# Designing a minibinder against TnpV

The target is the TnpV protein from Actinomycetes, or possibly one domain of it.

Target sequence: MNRYGEQAMTHWKEHKPQAFGELENPEEFFTALGEEISTEIETRARELAGQEPDGEGYLQRLQRLNTSRLTAEGEVLRERVLLDVEPDQE

Starting binder sequence: SPPTPDEQRMIEEAEDIVRQMLAQGMSADEAREMMEAAGAGVPDTLRNRLEREIEAAVEAEMYAAQ

The predicted pose of the binder on its target:
Amino acid sequence: MNRYGEQAMTHWKEHKPQAFGELENPEEFFTALGEEISTEIETRARELAGQEPDGEGYLQRLQRLNTSRLTAEGEVLRERVLLDVEPDQE
Amino acid sequence: SPPTPDEQRMIEEAEDIVRQMLAQGMSADEAREMMEAAGAGVPDTLRNRLEREIEAAVEAEMYAAQ
């Protein structure tokens, strides 16, 4: 289980204990969710980073990549873990 | 030989970025991958400093997990 799966599992235990208790196999569920979140973060971070600016140095590139990843991580975790949005029933 | 003032500033700024990456939960391997993605022509002095920051953070995490 990656760190995003662990974060999601901790969040459900603390804030969604009833939904957590209804899971048949929590470890399998959060392992799969963690991998989905990781893939979405990579895709979103690449989109946010955009094209490499001309004349970009090492520090600027490191900062841009890190900022893009941190932004993507916050957005994806909020959307997939922190928001109380359920899929439509039926 | 010691780094110039400009080199020292660049090193300190890079160390701050790596420290931030690790503080936000990035793994040592992920941090190394981002350092490689940022540039292959990095001076050995800078690379060694950043690796020491990663190793220090890993070591601190191991003690906290005891």

All structures and binding outcomes here are computed predictions, not measurements.

Variant 1. Q20W/Q24W is assessed, and the predicted verdict is a large loss. In the starting binder's first helix, Gln20 grazes target Asn66 and Gln24 rests against target Leu70. With tryptophan at both positions, no reliable binding arrangement emerges. Two bulky rings a helical turn apart may be more than this surface can accommodate. The starting design remains the incumbent, the best design so far.

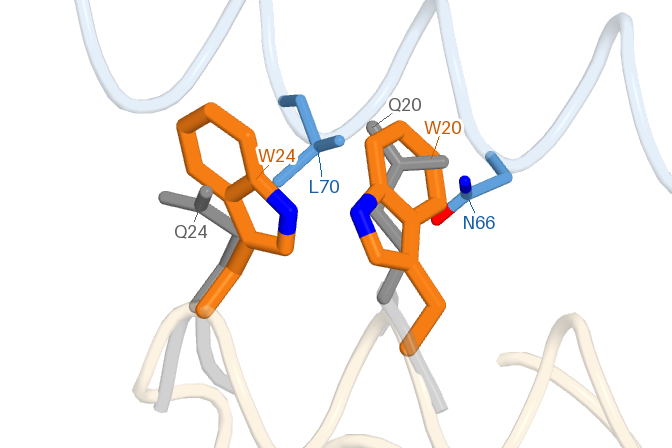
Q20W/Q24W beside target Asn66 and Leu70, with old side chains in gray, new ones in orange and target residues in blue. Throughout, dashed lines are the polar contacts of just the one model drawn; the text counts only contacts that most of the models share.

Variant 2. For A38V/L46I, the computed effect on binding is unfavorable. In helix 2, Val38 keeps alanine's contacts with target Tyr58, Arg61 and Leu62 and adds a backbone hydrogen bond to that arginine. In helix 3, Ile46 still meets target Tyr58. However, binder Met34 loses target Leu62, suggesting that one or both β-branched side chains disturb the surrounding fit.

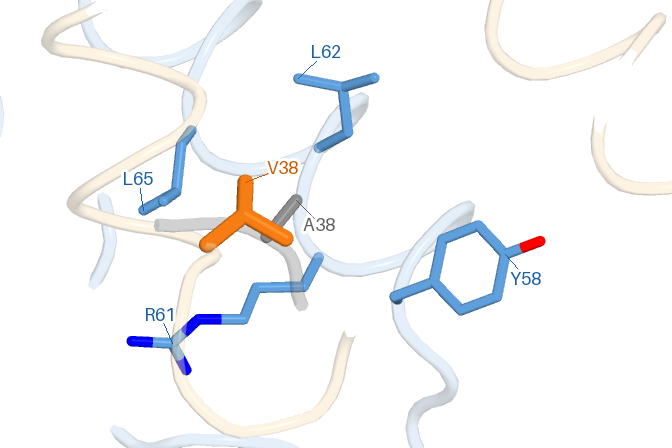
A38V with target Tyr58, Arg61, Leu62 and Leu65.

Variant 3. When introduced into this binder, E61R/M62A improves predicted binding. These helix 3 positions make no lasting contact with the target before or after, so contacts do not explain the gain. One possibility is that exchanging a negative charge for a positive one suits a target that is acidic overall. Both mutations are carried forward in the new incumbent.

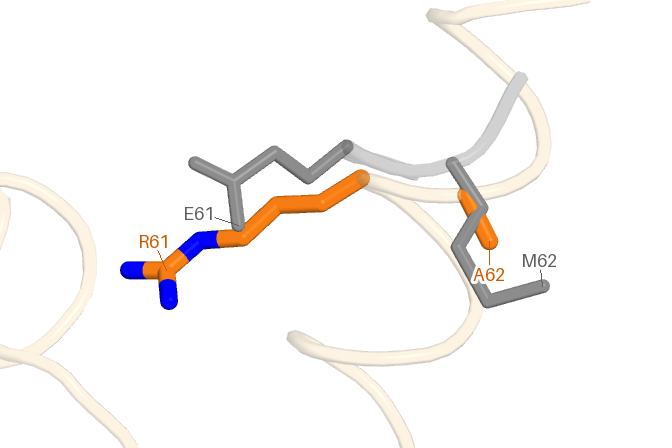
E61R/M62A on the binder, with no target residue near enough to draw.

Variant 4. Predicted affinity for the M21P/M26I variant falls sharply. Binder Pro21 still lies against target Asn66. In the following loop, Ile26 settles against target Arg3, where methionine only brushed Arg3, Asn66 and Arg69. These contacts reveal little harm, but proline lacks the backbone hydrogen needed for helical hydrogen bonding and may destabilize helix 1.

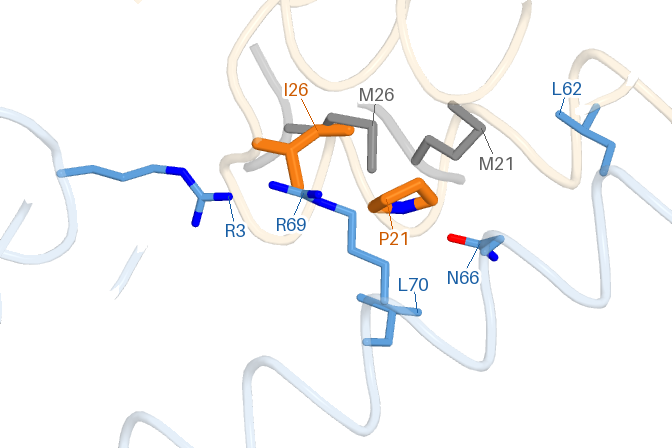
M21P/M26I with target Arg3, Leu62, Asn66, Arg69 and Leu70.

Variant 5. The modelled complex with the binder bearing E13R/A38R is likely much looser than with the incumbent. Binder Glu13 normally lies against target Leu59, while Ala38 tucks in by target Tyr58 and Leu62. The variant cannot be placed with confidence. A long, charged arginine probably fits poorly in alanine's space, although the mutation at position 13 may also contribute.

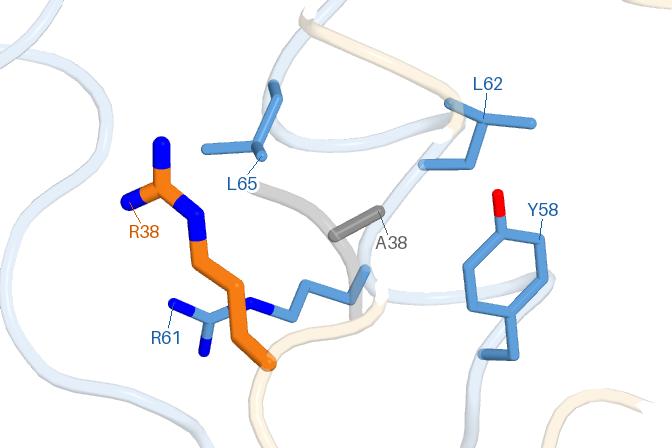
A38R overlaid on the earlier design's pose, with target Tyr58, Arg61, Leu62 and Leu65.

Variant 6. Q24N/M35L is assessed, and the predicted verdict is a gain. The shorter Asn24 keeps the contact with target Leu70. In helix 2, Leu35 trades methionine's backbone hydrogen bond to target Tyr58 for packing against target Leu62, while binder Ala38 loses target Arg61. Better hydrophobic packing is a plausible reason, though neither mutation is tested alone. Both enter the incumbent.

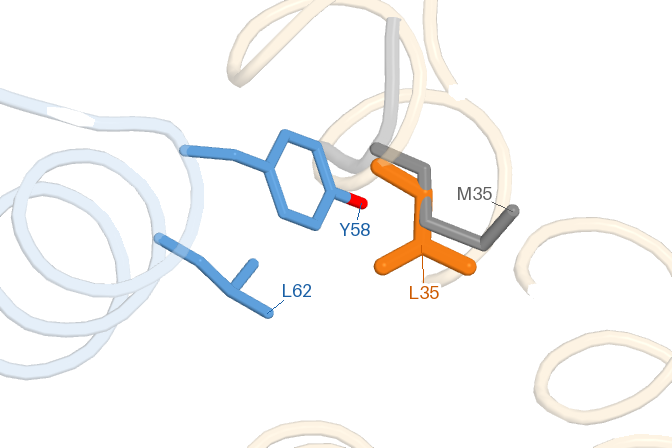
M35L with target Tyr58 and Leu62.

Variant 7. For N24F, the computed effect on binding is unfavorable. Binder Phe24 leans on target Leu70 just as asparagine does, so the contacts offer no clear explanation. An aromatic ring beside a leucine looks attractive in principle, but this position near the end of helix 1 seems better served by a small, polar side chain.

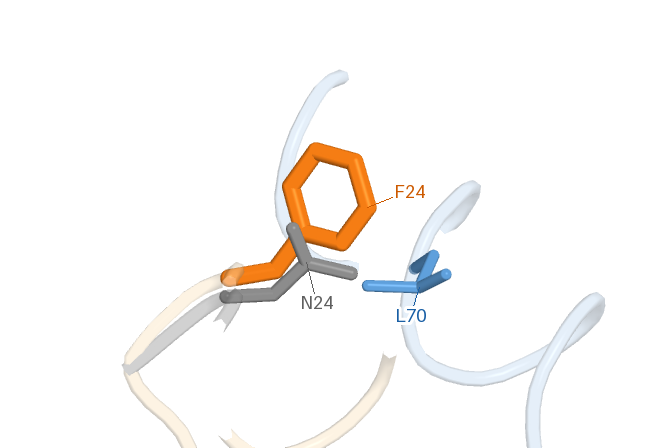
N24F beside target Leu70.

Variant 8. Introducing L35Q/A38S impairs predicted binding. Binder Gln35 gives up leucine's contact with target Leu62 and only skims target Tyr58. Ser38 retains both of those target residues and adds Arg61, but binder Leu50 loses its contact with Tyr58. Both mutations bring polar groups to a hydrophobic patch, where shedding water probably costs more than it returns.

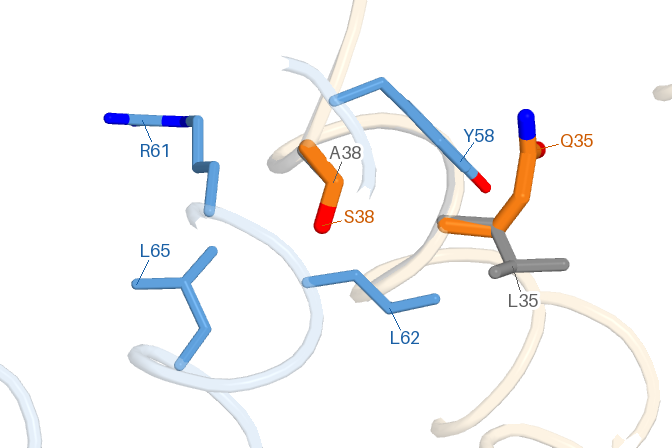
L35Q/A38S with target Tyr58, Arg61, Leu62 and Leu65.

Variant 9. Predicted affinity for the R61E variant goes down. Neither side chain at binder position 61 touches the target consistently. Because this reverses one mutation from variant 3 while keeping Ala62, it shows that arginine is favored over glutamate here in its own right. Long-range electrostatics or an effect on the binder's own helix could account for that.

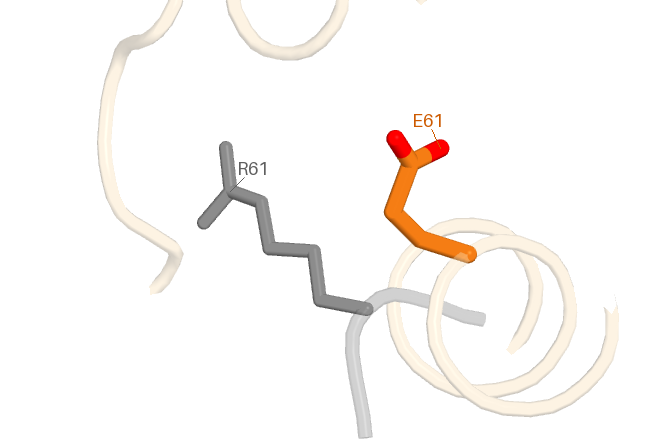
R61E on the binder, with no target residue within drawing range.

Variant 10. With L35I/A37W, the complex is expected to be far looser than with the incumbent. Binder Ile35 exchanges packing against target Leu62 for a backbone hydrogen bond to Tyr58. Trp37 loses alanine's backbone hydrogen bond to target Arg61 and reaches target Arg46, Ala49 and Leu65. Binder Ala38 regains target Arg61, but Asn24 and Met34 lose target Leu70 and Leu62, respectively, and binder Glu33 approaches the like-charged target Glu42. The new contacts may come at the price of shifting the interface.

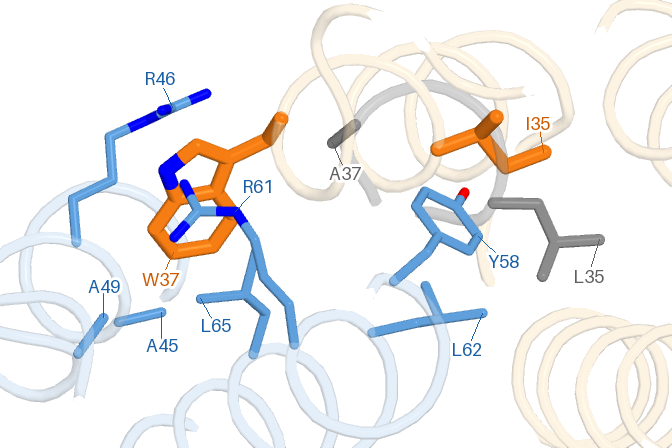
L35I/A37W with target Arg46, Ala49, Tyr58, Arg61, Leu62 and Leu65.

Variant 11. L35F/V42I is assessed, and the predicted verdict is a large loss. Binder Phe35 keeps target Leu62 and adds a backbone hydrogen bond to target Tyr58, which loop residue 42 still touches. Binder Met21 gains target Leu62 and Ala38 gains target Arg61, but Met34 loses target Arg69. The larger side chains may distort a close fit despite the added contacts.

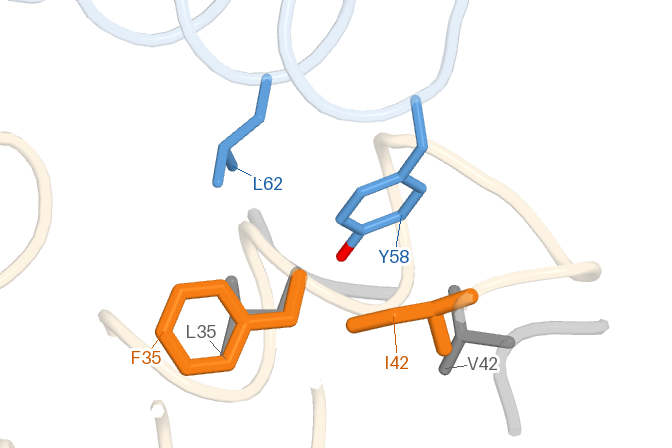
L35F/V42I with target Tyr58 and Leu62.

Variant 12. For S27T, the computed effect on binding is favorable. In the binder loop before helix 2, serine and threonine both make only glancing contact with target Arg3, which leaves the gain unexplained. Either can cap the start of a helix, and threonine's branching may hold this turn more firmly. Thr27 joins the incumbent.

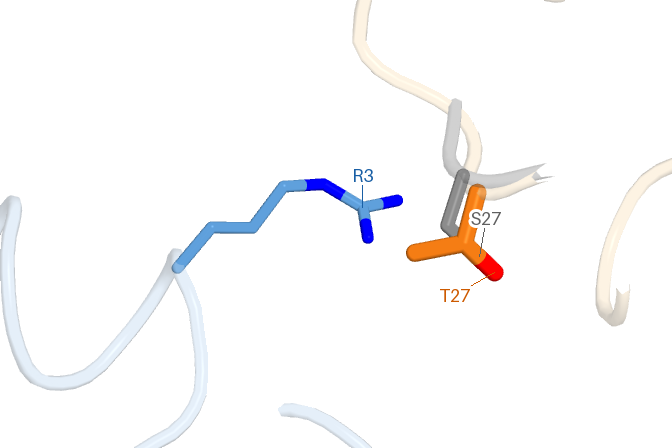
S27T beside target Arg3.

Variant 13. Introducing E13Q/M21Y severely impairs predicted binding. In the incumbent, Glu13 rests on target Leu59, and Met21 lightly touches target Leu62 and Asn66. The variant yields no trustworthy bound structure. A rigid tyrosine ring may not fit where flexible methionine does, but its effect cannot be separated from the loss of charge at position 13.

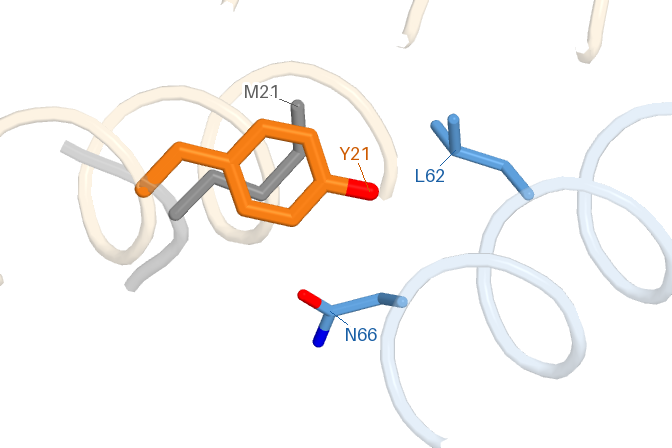
M21Y with target Leu62 and Asn66.

Variant 14. Predicted affinity for the M26F/E30F variant drops steeply. The incumbent's Glu30, in helix 2, forms salt bridges with target Arg3 and Arg69, while Met26 brushes those arginines and Asn66. Phenylalanine cannot supply that charge pairing, and the variant's placement becomes uncertain. Lost attraction and added bulk are both plausible causes.

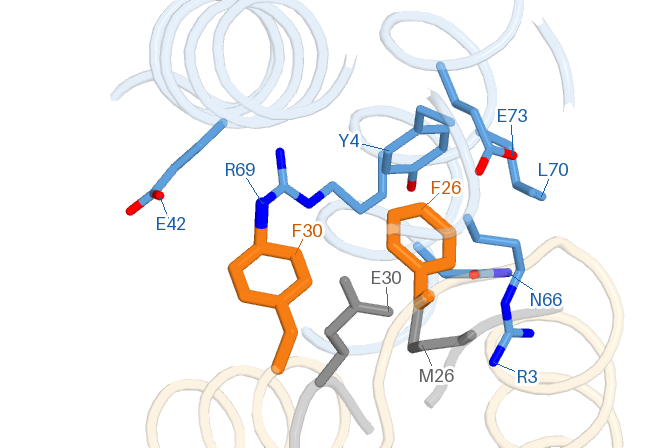
M26F/E30F with target residues including Arg3, Asn66, Arg69 and Glu73.

Variant 15. The modelled complex bearing M21N/M26E is likely much looser than the incumbent's. In place of the methionines' light contacts, Asn21 hydrogen-bonds to target Asn66 and Arg69, and Glu26 forms a salt bridge with Arg69. Meanwhile, binder Gln20 loses its hydrogen bond to Asn66, Glu30 its bridge to Arg69, and Asn24 its contact with target Leu70. The new polar groups appear to compete for partners that are already engaged.

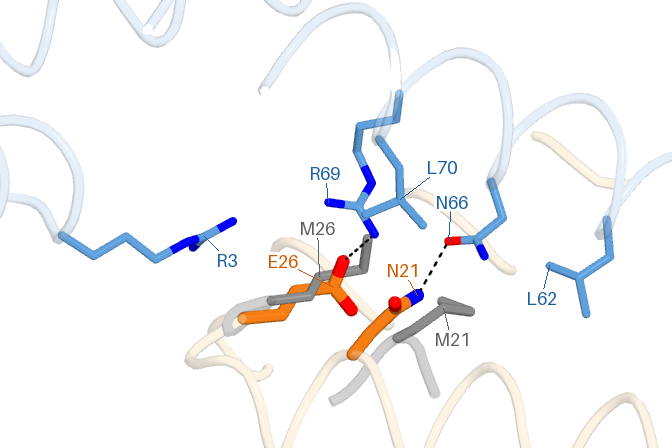
M21N/M26E with target Arg3, Leu62, Asn66, Arg69 and Leu70.

Variant 16. T27D/G39R is assessed, and the predicted verdict is a large loss. Binder positions 27 and 39 remain on the fringes of target Arg3 and Tyr58, respectively, and binder Ala38 picks up target Arg61. The contacts do not account for the result. The loop after helix 2 may need glycine's backbone freedom, or aspartate may serve the earlier turn less well than threonine.

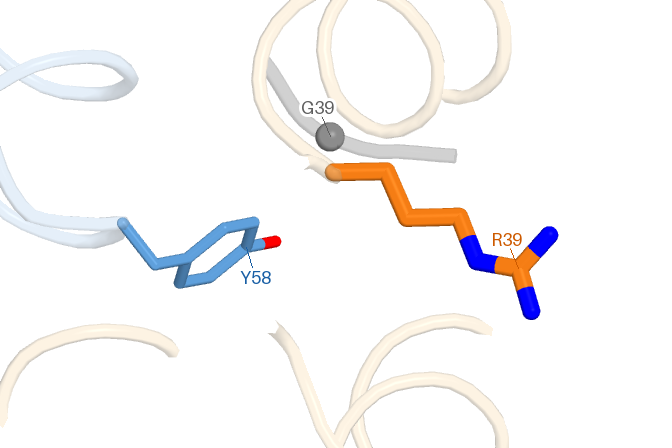
G39R beside target Tyr58.

Variant 17. For E13K/E30A, the computed effect on binding is strongly unfavorable. Binder Lys13 preserves the contact with target Leu59, and Met21 gains packing against target Asn66. Ala30, however, loses the salt bridges to target Arg3 and Arg69 and offers nothing in return. Together with variant 14, this suggests that Glu30 matters, though neither variant isolates it.

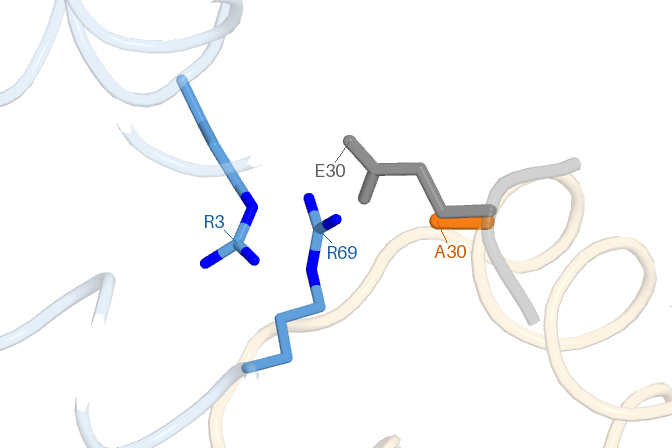
E30A with target Arg3 and Arg69.

Variant 18. When introduced into this binder, M21H greatly impairs predicted binding. Met21 only grazes target Leu62 and Asn66, yet replacing it alone leaves no dependable model of the complex. Its flexible, nonpolar side chain may support the packing between the binder's helices in a way that a polar ring cannot. Light contact does not make a residue dispensable.

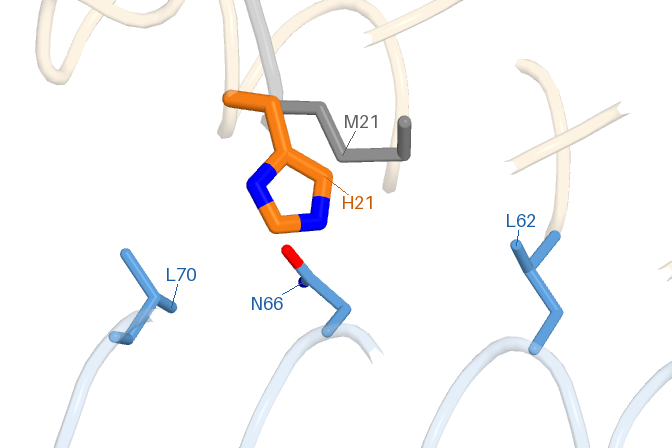
M21H overlaid on the earlier design's pose, with target Leu62, Asn66 and Leu70.

Variant 19. Predicted affinity for the I17M/M21E variant falls sharply. In helix 1, Met17 keeps target Leu62, Gln63 and Asn66 but loses Leu59. Glu21 packs against and hydrogen-bonds to target Asn66 and forms a salt bridge with Arg69. Binder Met10 and Pro43 gain target Tyr58, and Met26 gains Arg69. Against this, binder Gln20 loses its hydrogen bond to Asn66, Asn24 loses target Leu70, and Met34 loses target Leu62. As in variant 15, new interactions seem to displace more useful ones.

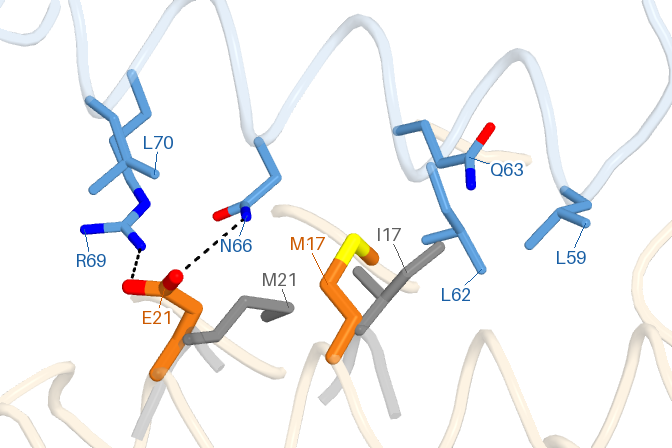
I17M/M21E with target Leu59, Leu62, Gln63, Asn66, Arg69 and Leu70.

The best design overall is variant 12, which carries Q24N/S27T/M35L/E61R/M62A. It is predicted to bind far better than the starting design, and its interface is modelled with confidence.

Final binder sequence: SPPTPDEQRMIEEAEDIVRQMLANGMTADEAREMLEAAGAGVPDTLRNRLEREIEAAVEARAYAAQ

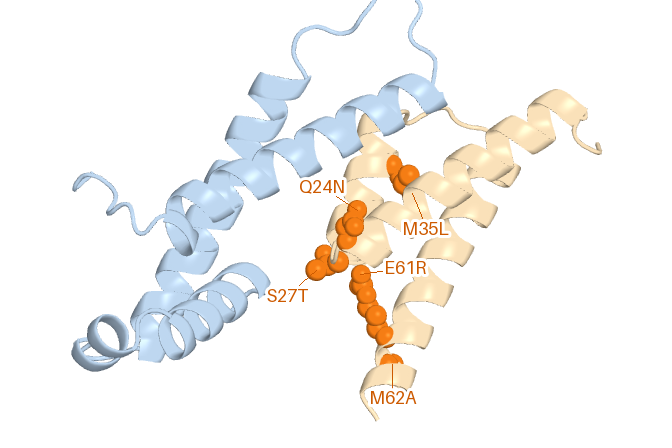
The whole final complex, with the target in pale blue, the binder in pale orange and side chains that differ from the start as orange spheres.

The predictions favor a binder that covers the target's helical patch of Tyr58, Leu59 and Leu62 with closely fitted, mostly aliphatic side chains. Binder Met10, Glu13 and Ile17 cover Leu59; Ile17, Met34, Leu35 and Ala38 surround Leu62; and Ala38, Val42, Leu46 and Leu50 meet Tyr58. Leucine at 35 and alanine at 37 and 38 appear preferable, although that evidence comes from paired mutations.

Around this patch, the favored binder uses polar groups. Gln20 hydrogen-bonds to target Asn66, the small Asn24 rests on target Leu70, and the acidic Glu30 pairs with target Arg3 and Arg69. Backbone hydrogen bonds link binder Gly25 to target Arg3 and binder Ala37 to target Arg61. The predictions also favor the binder's Met21, Thr27 and Arg61, despite their having little or no direct contact.

The changes to avoid, on these predictions, are aromatic rings at binder position 24, extra bulk or polarity in the hydrophobic patch, removal of the charge at 30, and proline, rings or polar groups at 21. Any new contact should be weighed against those it displaces.